The target is a GLPGLI family protein from Pasteurella atlantica.

Target sequence: MMKKYLIIIMTLIGMGEVFAQTKQDIYIASKRINESFAEDHSTEYIADFLQADSISIIIRHSLTNKKETLQLTADKKYDFFNKPQLFSTATRRKSEYFTVDDNCYQFFNEGISHNSWYLEKLCYINTPHKMQLSEIYILDGD

Starting binder sequence: MDYKEFKKIARKKAKEKGLDPDIYEMRAAIYFAYNNAFYSTDDDDEMIRMLDEALDKAVREAQ

Predicted structure:
């Protein structure tokens, strides 16, 4: 899928359309990551996007209205993604908001449950091979 | 400031500006305004200033 879109961009002179292609790639990756957690209980798909040297995880705790920030390096990434709360729910989403300037996909979460985590925002950086996650925002339903 | 309080203020301000806070696009916009403010500051006054900016943008886009 991504390979086909990259070829099309290169053959179409890669001008004003690169912005739209990057936005579509962010949408596809973010949707698939969420589905993979909620439906497949699998970290295999997100693993392809965890190659940055450090990834920031930001958790917002809805009951206490506080946030927690974690920096994950290669040694700790798999431990974090084994948390059962990550797999217990799907982010409910009716529409998508993101801006190309932020390179982020934001999920709209209504009707959250206690003891469940929801993806709130996924932010990406470009690398020579493909885009990678740099920030992951999680809503903790408490 | 928690989301319940922020949402109440945001809905009132949206109505004052001629926006319908019950349509899906406005519910999403208020939700995202809260998230953006929450991650930017702990100061309630700053959160409200950011909300006002977001609502003013929504008014311009509706015109």
């Amino acid at each position: 899928m991504m390979k086909k879109y990259l070829i099309i961009i290169m053959t179409l002179i890669g001008m004003g359309e690169v912005f739209a292609q990057t936005k579509q790639d962010i949408y596809i990756a973010s949707k698939r990551i969420n589905e993979s957690f909620a439906e497949d209980h699998s970290t295999e798909y997100i693993a392809d996007f965890l190659q940055a040297d450090s990834i920031s995880i930001i958790i917002r705790h809805s009951l206490t209205n506080k946030k927690e920030t974690l920096q994950l390096t290669a040694d700790k990434k798999y431990d974090f993604f084994n948390k059962p709360q990550l797999f217990s729910t799907a982010t409910r989403r009716k529409s998508e908001y993101f801006t190309v300037d932020d390179n982020c996909y934001q999920f709209f979460n209504e009707g959250i449950s206690h003891n469940s985590w929801y993806l709130e925002k996924l932010c990406y950086i470009n690398t020579p091979h493909k885009m990678q996650l740099s920030e992951i925002y999680i809503l903790d339903g408490d | 400031m928690d989301y319940k309080e922020f949402k109440k203020i945001a809905r009132k301000k949206a109505k004052e500006k001629g926006l319908d806070p019950d349509i899906y696009e406005m519910r999403a916009a208020i939700y995202f305004a809260y998230n953006n403010a929450f991650y930017s500051t702990d100061d309630d006054d700053e959160m409200i200033r950011m909300l006002d900016e977001a609502l003013d943008k929504a008014v311009r886009e509706a015109q």

All structures and binding effects described here come from prediction, and none has been measured.

The first step applies F38A/Y39F to the binder's second helix. Phe38 lies against the target's Arg60, Asn65, Lys66 and Lys67, while Tyr39 contacts Ile58, Arg60, Tyr137 and Glu120, hydrogen bonding to the last. Predicted binding improves, and this variant becomes the baseline. Ala38 still touches Arg60, and its backbone hydrogen bonds to Lys67. Phe39 keeps all four neighbours without the hydrogen bond, suggesting that the ring matters more than the hydroxyl.

Elsewhere, the binder's Asp42 gains a salt bridge to Lys67 and its Asn36 a hydrogen bond to Lys121, although three other hydrogen bonds to the target's Asn65 and Asn109 disappear. A smaller residue at 38 may let the helix settle differently, but the two mutations cannot be credited separately.

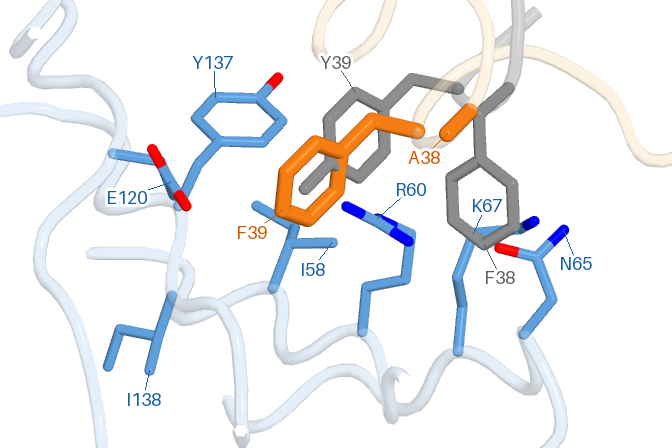
F38A/Y39F near the target's Ile58, Arg60, Lys67 and Tyr137, with old side chains gray, new ones orange and target residues blue. Throughout, dashed lines are the polar contacts of just the one model drawn; the text goes by what most predictions agree on, which may be fewer bonds.

A28Q/Y31I/N35K alters the same helix. Ala28 rests on the target's Tyr97 and Phe108, Tyr31 contacts Phe108 and Asn109 and hydrogen bonds to Glu120, and Asn35 hydrogen bonds to Arg60 and Glu120. The modelled binder becomes far less sticky, with no reliable placement on the target. Glutamine may crowd the aromatic pair, isoleucine cannot hydrogen bond through its side chain, and lysine brings positive charge near Arg60.

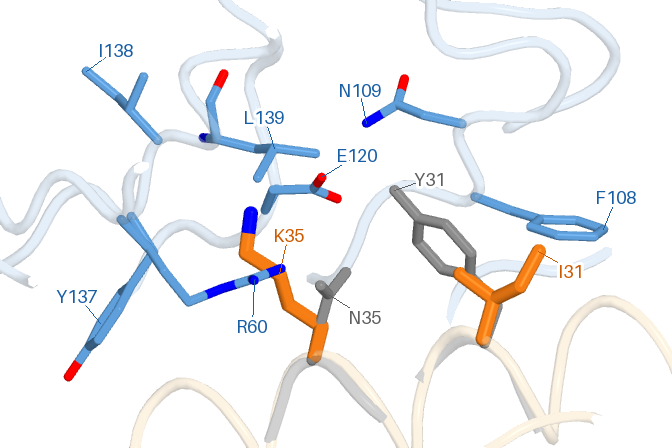
Y31I and N35K, overlaid on the baseline pose, near the target's Arg60, Phe108 and Glu120.

Y31I/N36Q/K57E again replaces Tyr31, along with Asn36, which bonds to the target's Lys121, and Lys57 in the third helix, which pairs with the target's Asp101. The result is a large loss in predicted affinity and no dependable complex. Besides sacrificing the tyrosine, the variant probably turns a salt bridge into repulsion between two acids.

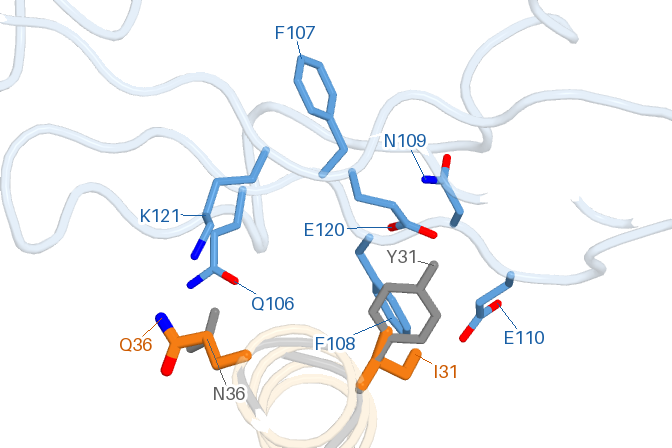
Y31I and N36Q, overlaid on the baseline pose, near the target's Phe108, Glu120 and Lys121.

E25Q/F32Y/N36S changes Glu25, which touches the target's Tyr97, the Lys121 partner Asn36, and Phe32, which nestles among the target's Tyr97, Phe98, Thr99, Gln106, Phe107 and Phe108. Predicted binding worsens sharply, leaving the binder's position uncertain. Tyrosine may bury an unpaired hydroxyl in this largely aromatic patch, and serine may fall short of Lys121.

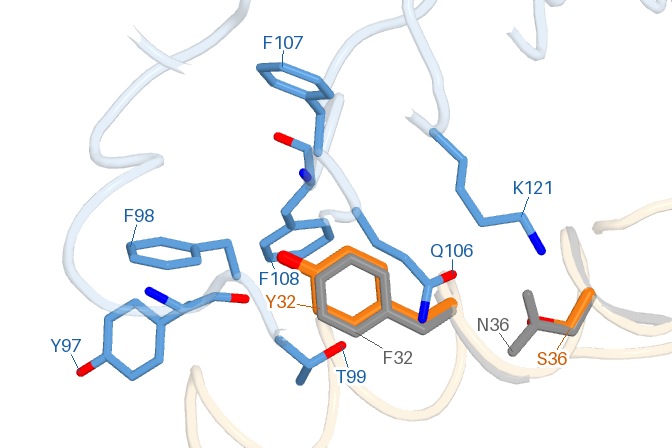
F32Y and N36S, overlaid on the baseline pose, near the target's Phe98, Phe108 and Lys121.

In E25N/F39W/K57R, the outgoing residues are Glu25 by the target's Tyr97, Phe39 by its Ile58 and Tyr137, and Lys57 by its Asp101. The binder is expected to hold much less tightly, and no trustworthy pose emerges. Arginine preserves the charge at 57, so the bulk of tryptophan is a more plausible cause, though asparagine could contribute.

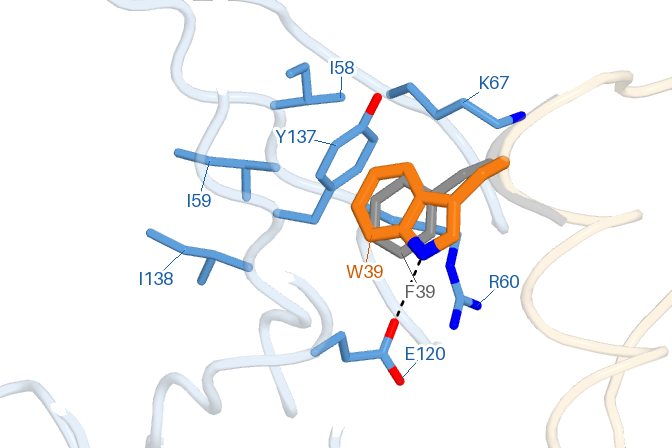
F39W beside the target's Ile58, Arg60, Glu120 and Tyr137.

Y31L/F32N removes the neighbouring binder rings that both contact the target's Phe108. Computed affinity falls steeply, and the complex is unresolved. Leucine cannot replace the tyrosine's bond to Glu120, and a small polar asparagine seems ill suited to covering the aromatic patch.

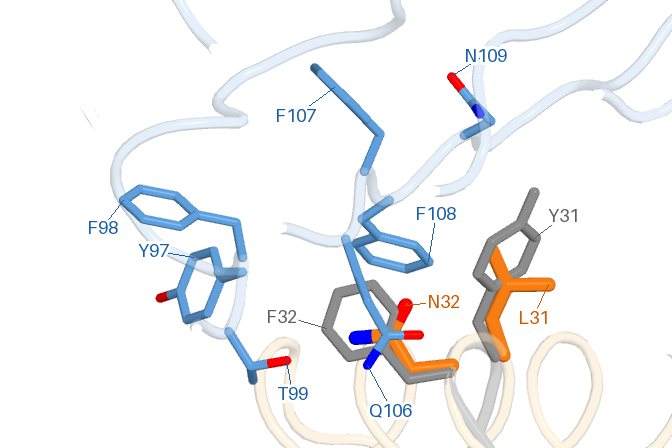
Y31L and F32N, overlaid on the baseline pose, near the target's Tyr97, Phe98 and Phe108.

Y31R/N36Y replaces the binder residues that hydrogen bond to the target's Glu120 and Lys121, respectively. Binding is predicted to be far weaker, with no clear docking arrangement. Arginine could in principle pair with Glu120, but it may reproduce the ring's packing poorly, and tyrosine may be too large at 36.

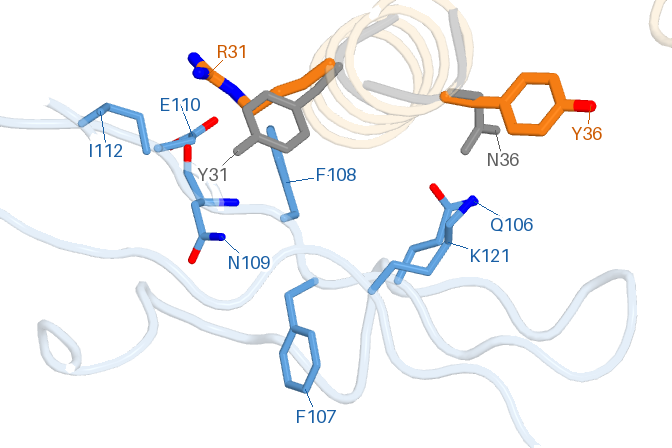
Y31R and N36Y, overlaid on the baseline pose, near the target's Phe108, Asn109 and Lys121.

E25D/Y31L/N35H/F39Y shortens the binder's contact with the target's Tyr97 and changes three residues around its Glu120. The model makes this binder much less sticky and cannot place it securely. Tyr39 was compatible with the starting pose, so disrupted hydrogen bonding at 31 and 35 is the likelier explanation.

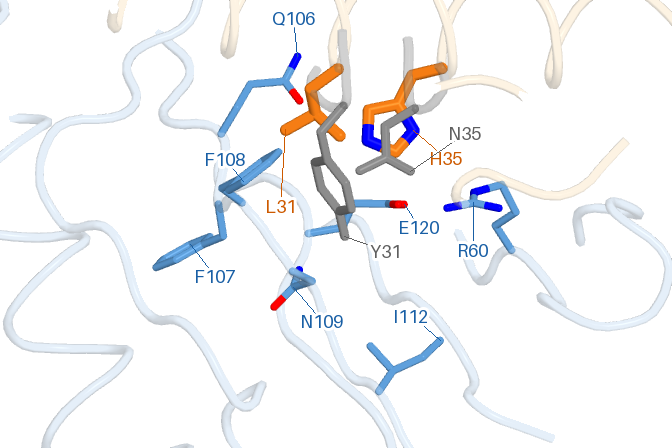
Y31L and N35H near the target's Arg60, Phe108 and Glu120.

A28S/F32H/A38K replaces Ala28 and Phe32, both against the target's Tyr97 and Phe108, and Ala38, beside its Arg60 and Lys67. Predicted affinity drops heavily, and the pose is again in doubt. Two nonpolar contacts become more polar, while the new lysine faces two positive charges, and either effect could be costly.

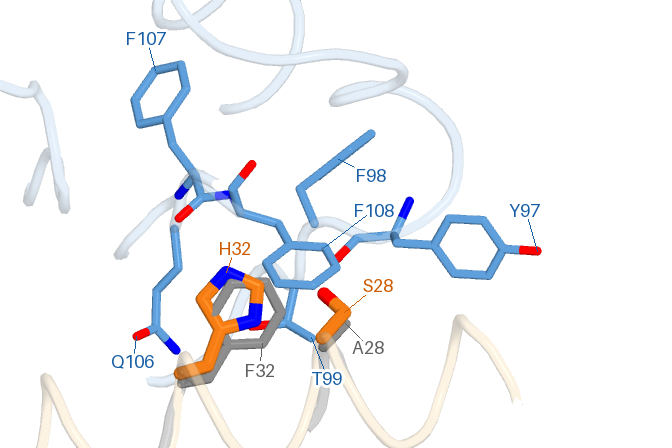
A28S and F32H, overlaid on the baseline pose, near the target's Tyr97, Phe98 and Phe108.

A28T/Y31F/F32Y/N35D changes three binder residues on the target's Phe108, plus Asn35 between its Arg60 and Glu120. Modelled binding deteriorates greatly, without a credible complex. Keeping rings at 31 and 32 does not suffice here. Phenylalanine lacks the hydroxyl that bonds to Glu120, and aspartate may repel that same acid.

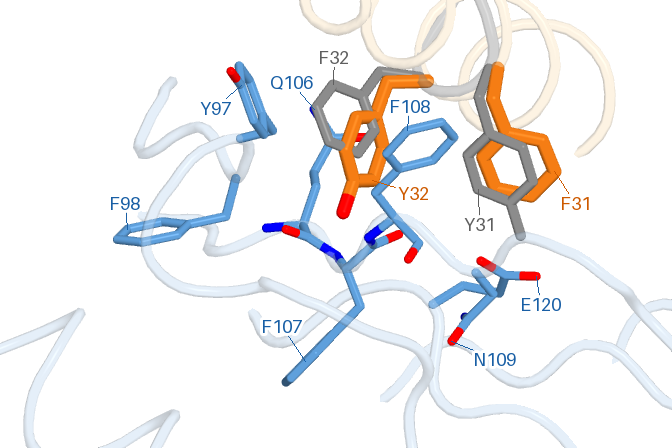
Y31F and F32Y, overlaid on the baseline pose, near the target's Phe98, Phe108 and Glu120.

Y31S/Y34D/N36Y replaces the binder's Tyr31 and Asn36, partners of Glu120 and Lys121, and Tyr34, which only grazes the target's Arg60. The binder is predicted to grip far more weakly and finds no definite position. Serine is probably too short to span the target's Phe108 and Glu120, although the other mutations may share the cost.

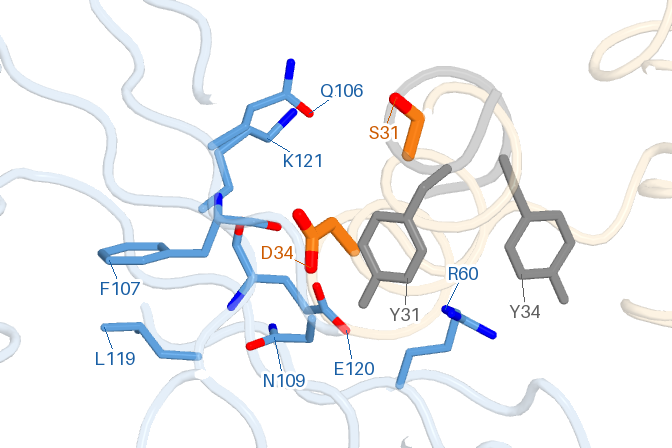
Y31S and Y34D, overlaid on the baseline pose, near the target's Arg60, Asn109 and Glu120.

Y24R/N36D/F39Y/R49K changes Tyr24, which lies on the target's Tyr97 and Phe108, together with Asn36 by Lys121, Phe39 by Tyr137, and Arg49, a third-helix residue with no lasting target contact. Predicted affinity suffers a large loss, though a pose survives. Arg24 touches Tyr97 but loses Phe108, and Asp36 bonds to Gln106 instead of Lys121. Tyr39 adds hydrogen bonds to Glu120 and the backbone of Ile138, while Tyr31 gains one to Asn109 but stops packing against Glu120. The added bonds apparently do not offset what is lost.

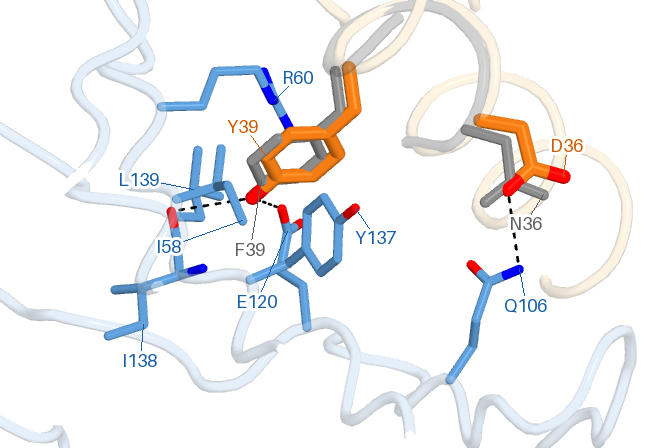
N36D and F39Y near the target's Arg60, Gln106, Glu120 and Ile138.

F32S/F39Y replaces the binder rings in the target's Phe98/Phe108 patch and its Ile58/Tyr137 site. Computed binding is much poorer, and no convincing pose remains. Since other designs dock with Tyr39, the main suspect is serine, which would leave the aromatic patch uncovered.

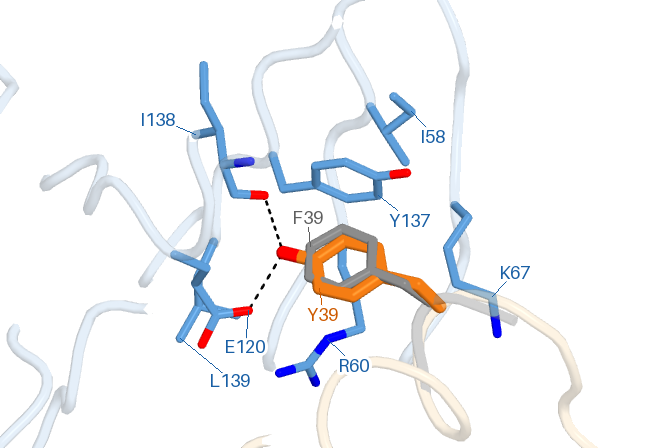
F39Y near the target's Ile58, Glu120, Tyr137 and Ile138.

D2L/Y24I/E25P/F32M changes Asp2, in the binder's opening loop and without a steady target contact, and three residues that touch the target's Tyr97. Of these, Tyr24 also meets Phe108, and Phe32 fills the aromatic patch. The modelled binder becomes stickier and is adopted as the baseline. Leu2 now contacts the target's Leu63 and Thr64, and the binder's Met1 backbone and Tyr34 regain hydrogen bonds to Asn65. Ile24 and Pro25 rest on Tyr97, while Met32 contacts Phe98, Thr99, Gln106 and Phe108.

Position 32 therefore need not be aromatic, and a flexible, nonpolar methionine appears to suit it. The new leucine contact may help anchor the N terminus, but no mutation is tested alone.

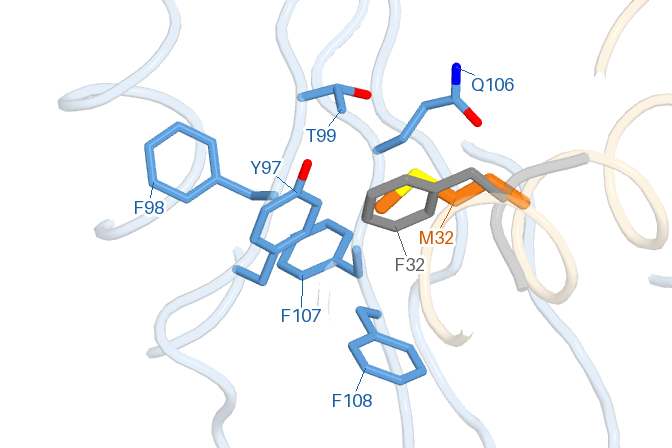
F32M among the target's Phe98, Thr99, Gln106 and Phe108.

P25E/A28P/A38F/F39Y changes Pro25 and Ala28, against the target's Tyr97, and Ala38 and Phe39, against its Arg60. Predicted affinity falls a long way, and the placement becomes unreliable. Three mutations restore starting residues, undoing parts of both earlier gains. The fourth puts a second proline into the helix, which may distort it where it meets Phe108.

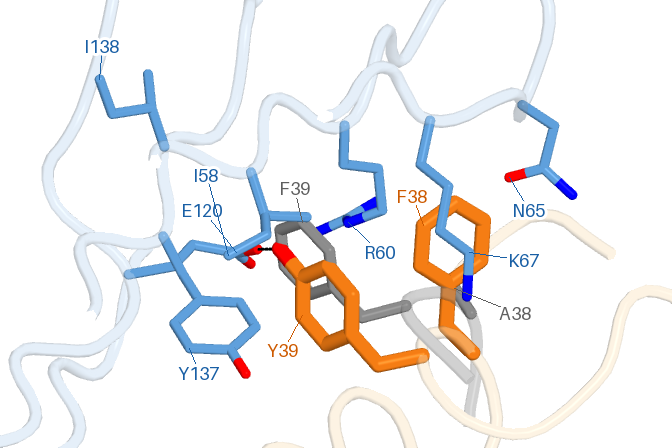
A38F and F39Y near the target's Arg60, Asn65, Lys67 and Tyr137.

E5A/K15I/Y34H replaces Glu5 and Lys15, first-helix residues with no persistent target contact, and Tyr34, which hydrogen bonds to the target's Asn65. Binding is predicted to worsen greatly, with no well-defined complex. That bond could be lost, or removing two charges could disturb the binder itself, but the contacts do not settle the cause.

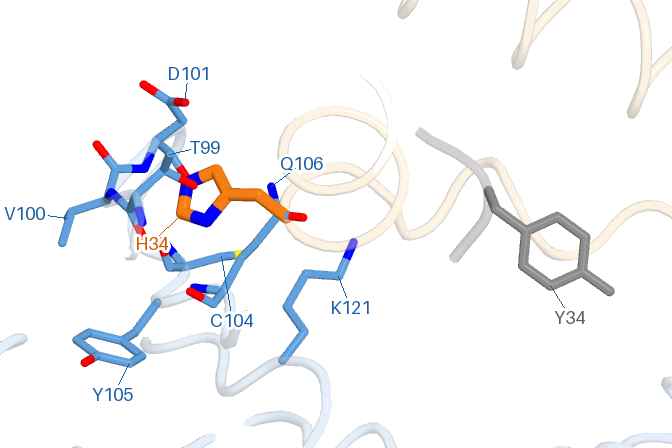
Y34H, overlaid on the baseline pose, with the target's Thr99, Asp101, Gln106 and Lys121.

K4E/A10G/Y34H combines the same replacement of the Asn65 partner with changes to Lys4 and Ala10, first-helix residues that have no stable target contact. The model makes the binder stickier, and this variant becomes the baseline. Glu4 and Gly10 make no steady contact either, His34 only brushes Arg60 and Asn65, and the binder's Ile24 gains contact with Phe108. These contacts do little to explain the gain. They do show that the hydrogen bond from 34 is dispensable here, which points to E5A or K15I in the preceding step.

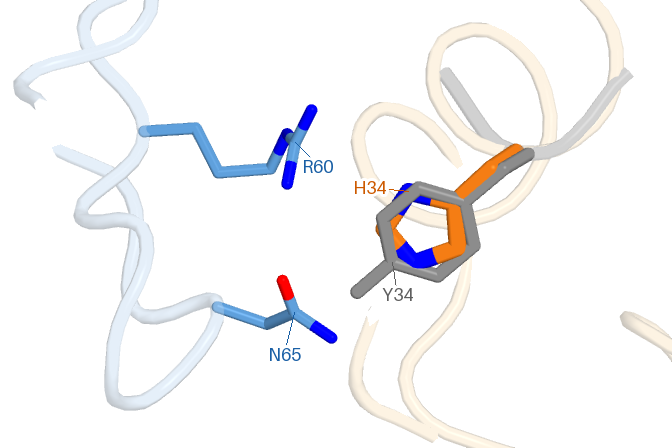
Y34H beside the target's Arg60 and Asn65.

This design is the best overall, with a confidently modelled interface and far better predicted binding than the start. It carries D2L/K4E/A10G/Y24I/E25P/F32M/Y34H/F38A/Y39F.

Final binder sequence: MLYEEFKKIGRKKAKEKGLDPDIIPMRAAIYMAHNNAAFSTDDDDEMIRMLDEALDKAVREAQ

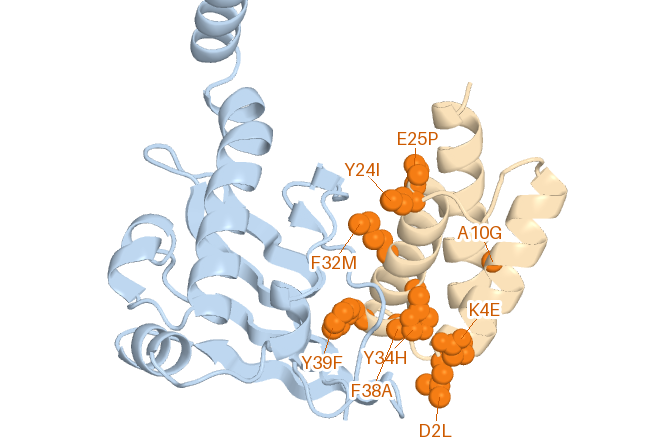
The final complex, with the target pale blue, the binder pale orange and side chains that differ from the start as orange spheres.

The predictions favor a binder whose second helix covers two neighbouring regions of the target, although every preference rests on combined mutations. Over the target's Tyr97, Phe98 and Phe108, they favor nonpolar binder residues: isoleucine at 24, proline at 25, a small alanine at 28, and methionine or phenylalanine at 32. Around the target's Arg60, Glu120 and Tyr137, they favor Tyr31 for packing and hydrogen bonding, Asn35 as a neutral polar partner, a small residue at 38 and phenylalanine at 39.

At the margins, the favored design pairs binder Leu2 with target Leu63, Asn36 with Gln106 and Lys121, Arg27 with Glu110, Asp42 with Lys67, and Lys57 with Asp101. The predictions weigh against variants that replace Tyr31, Asn35 or Asn36, enlarge Ala28 or Ala38, put polar groups at 32 or tryptophan at 39, or bring like charges together.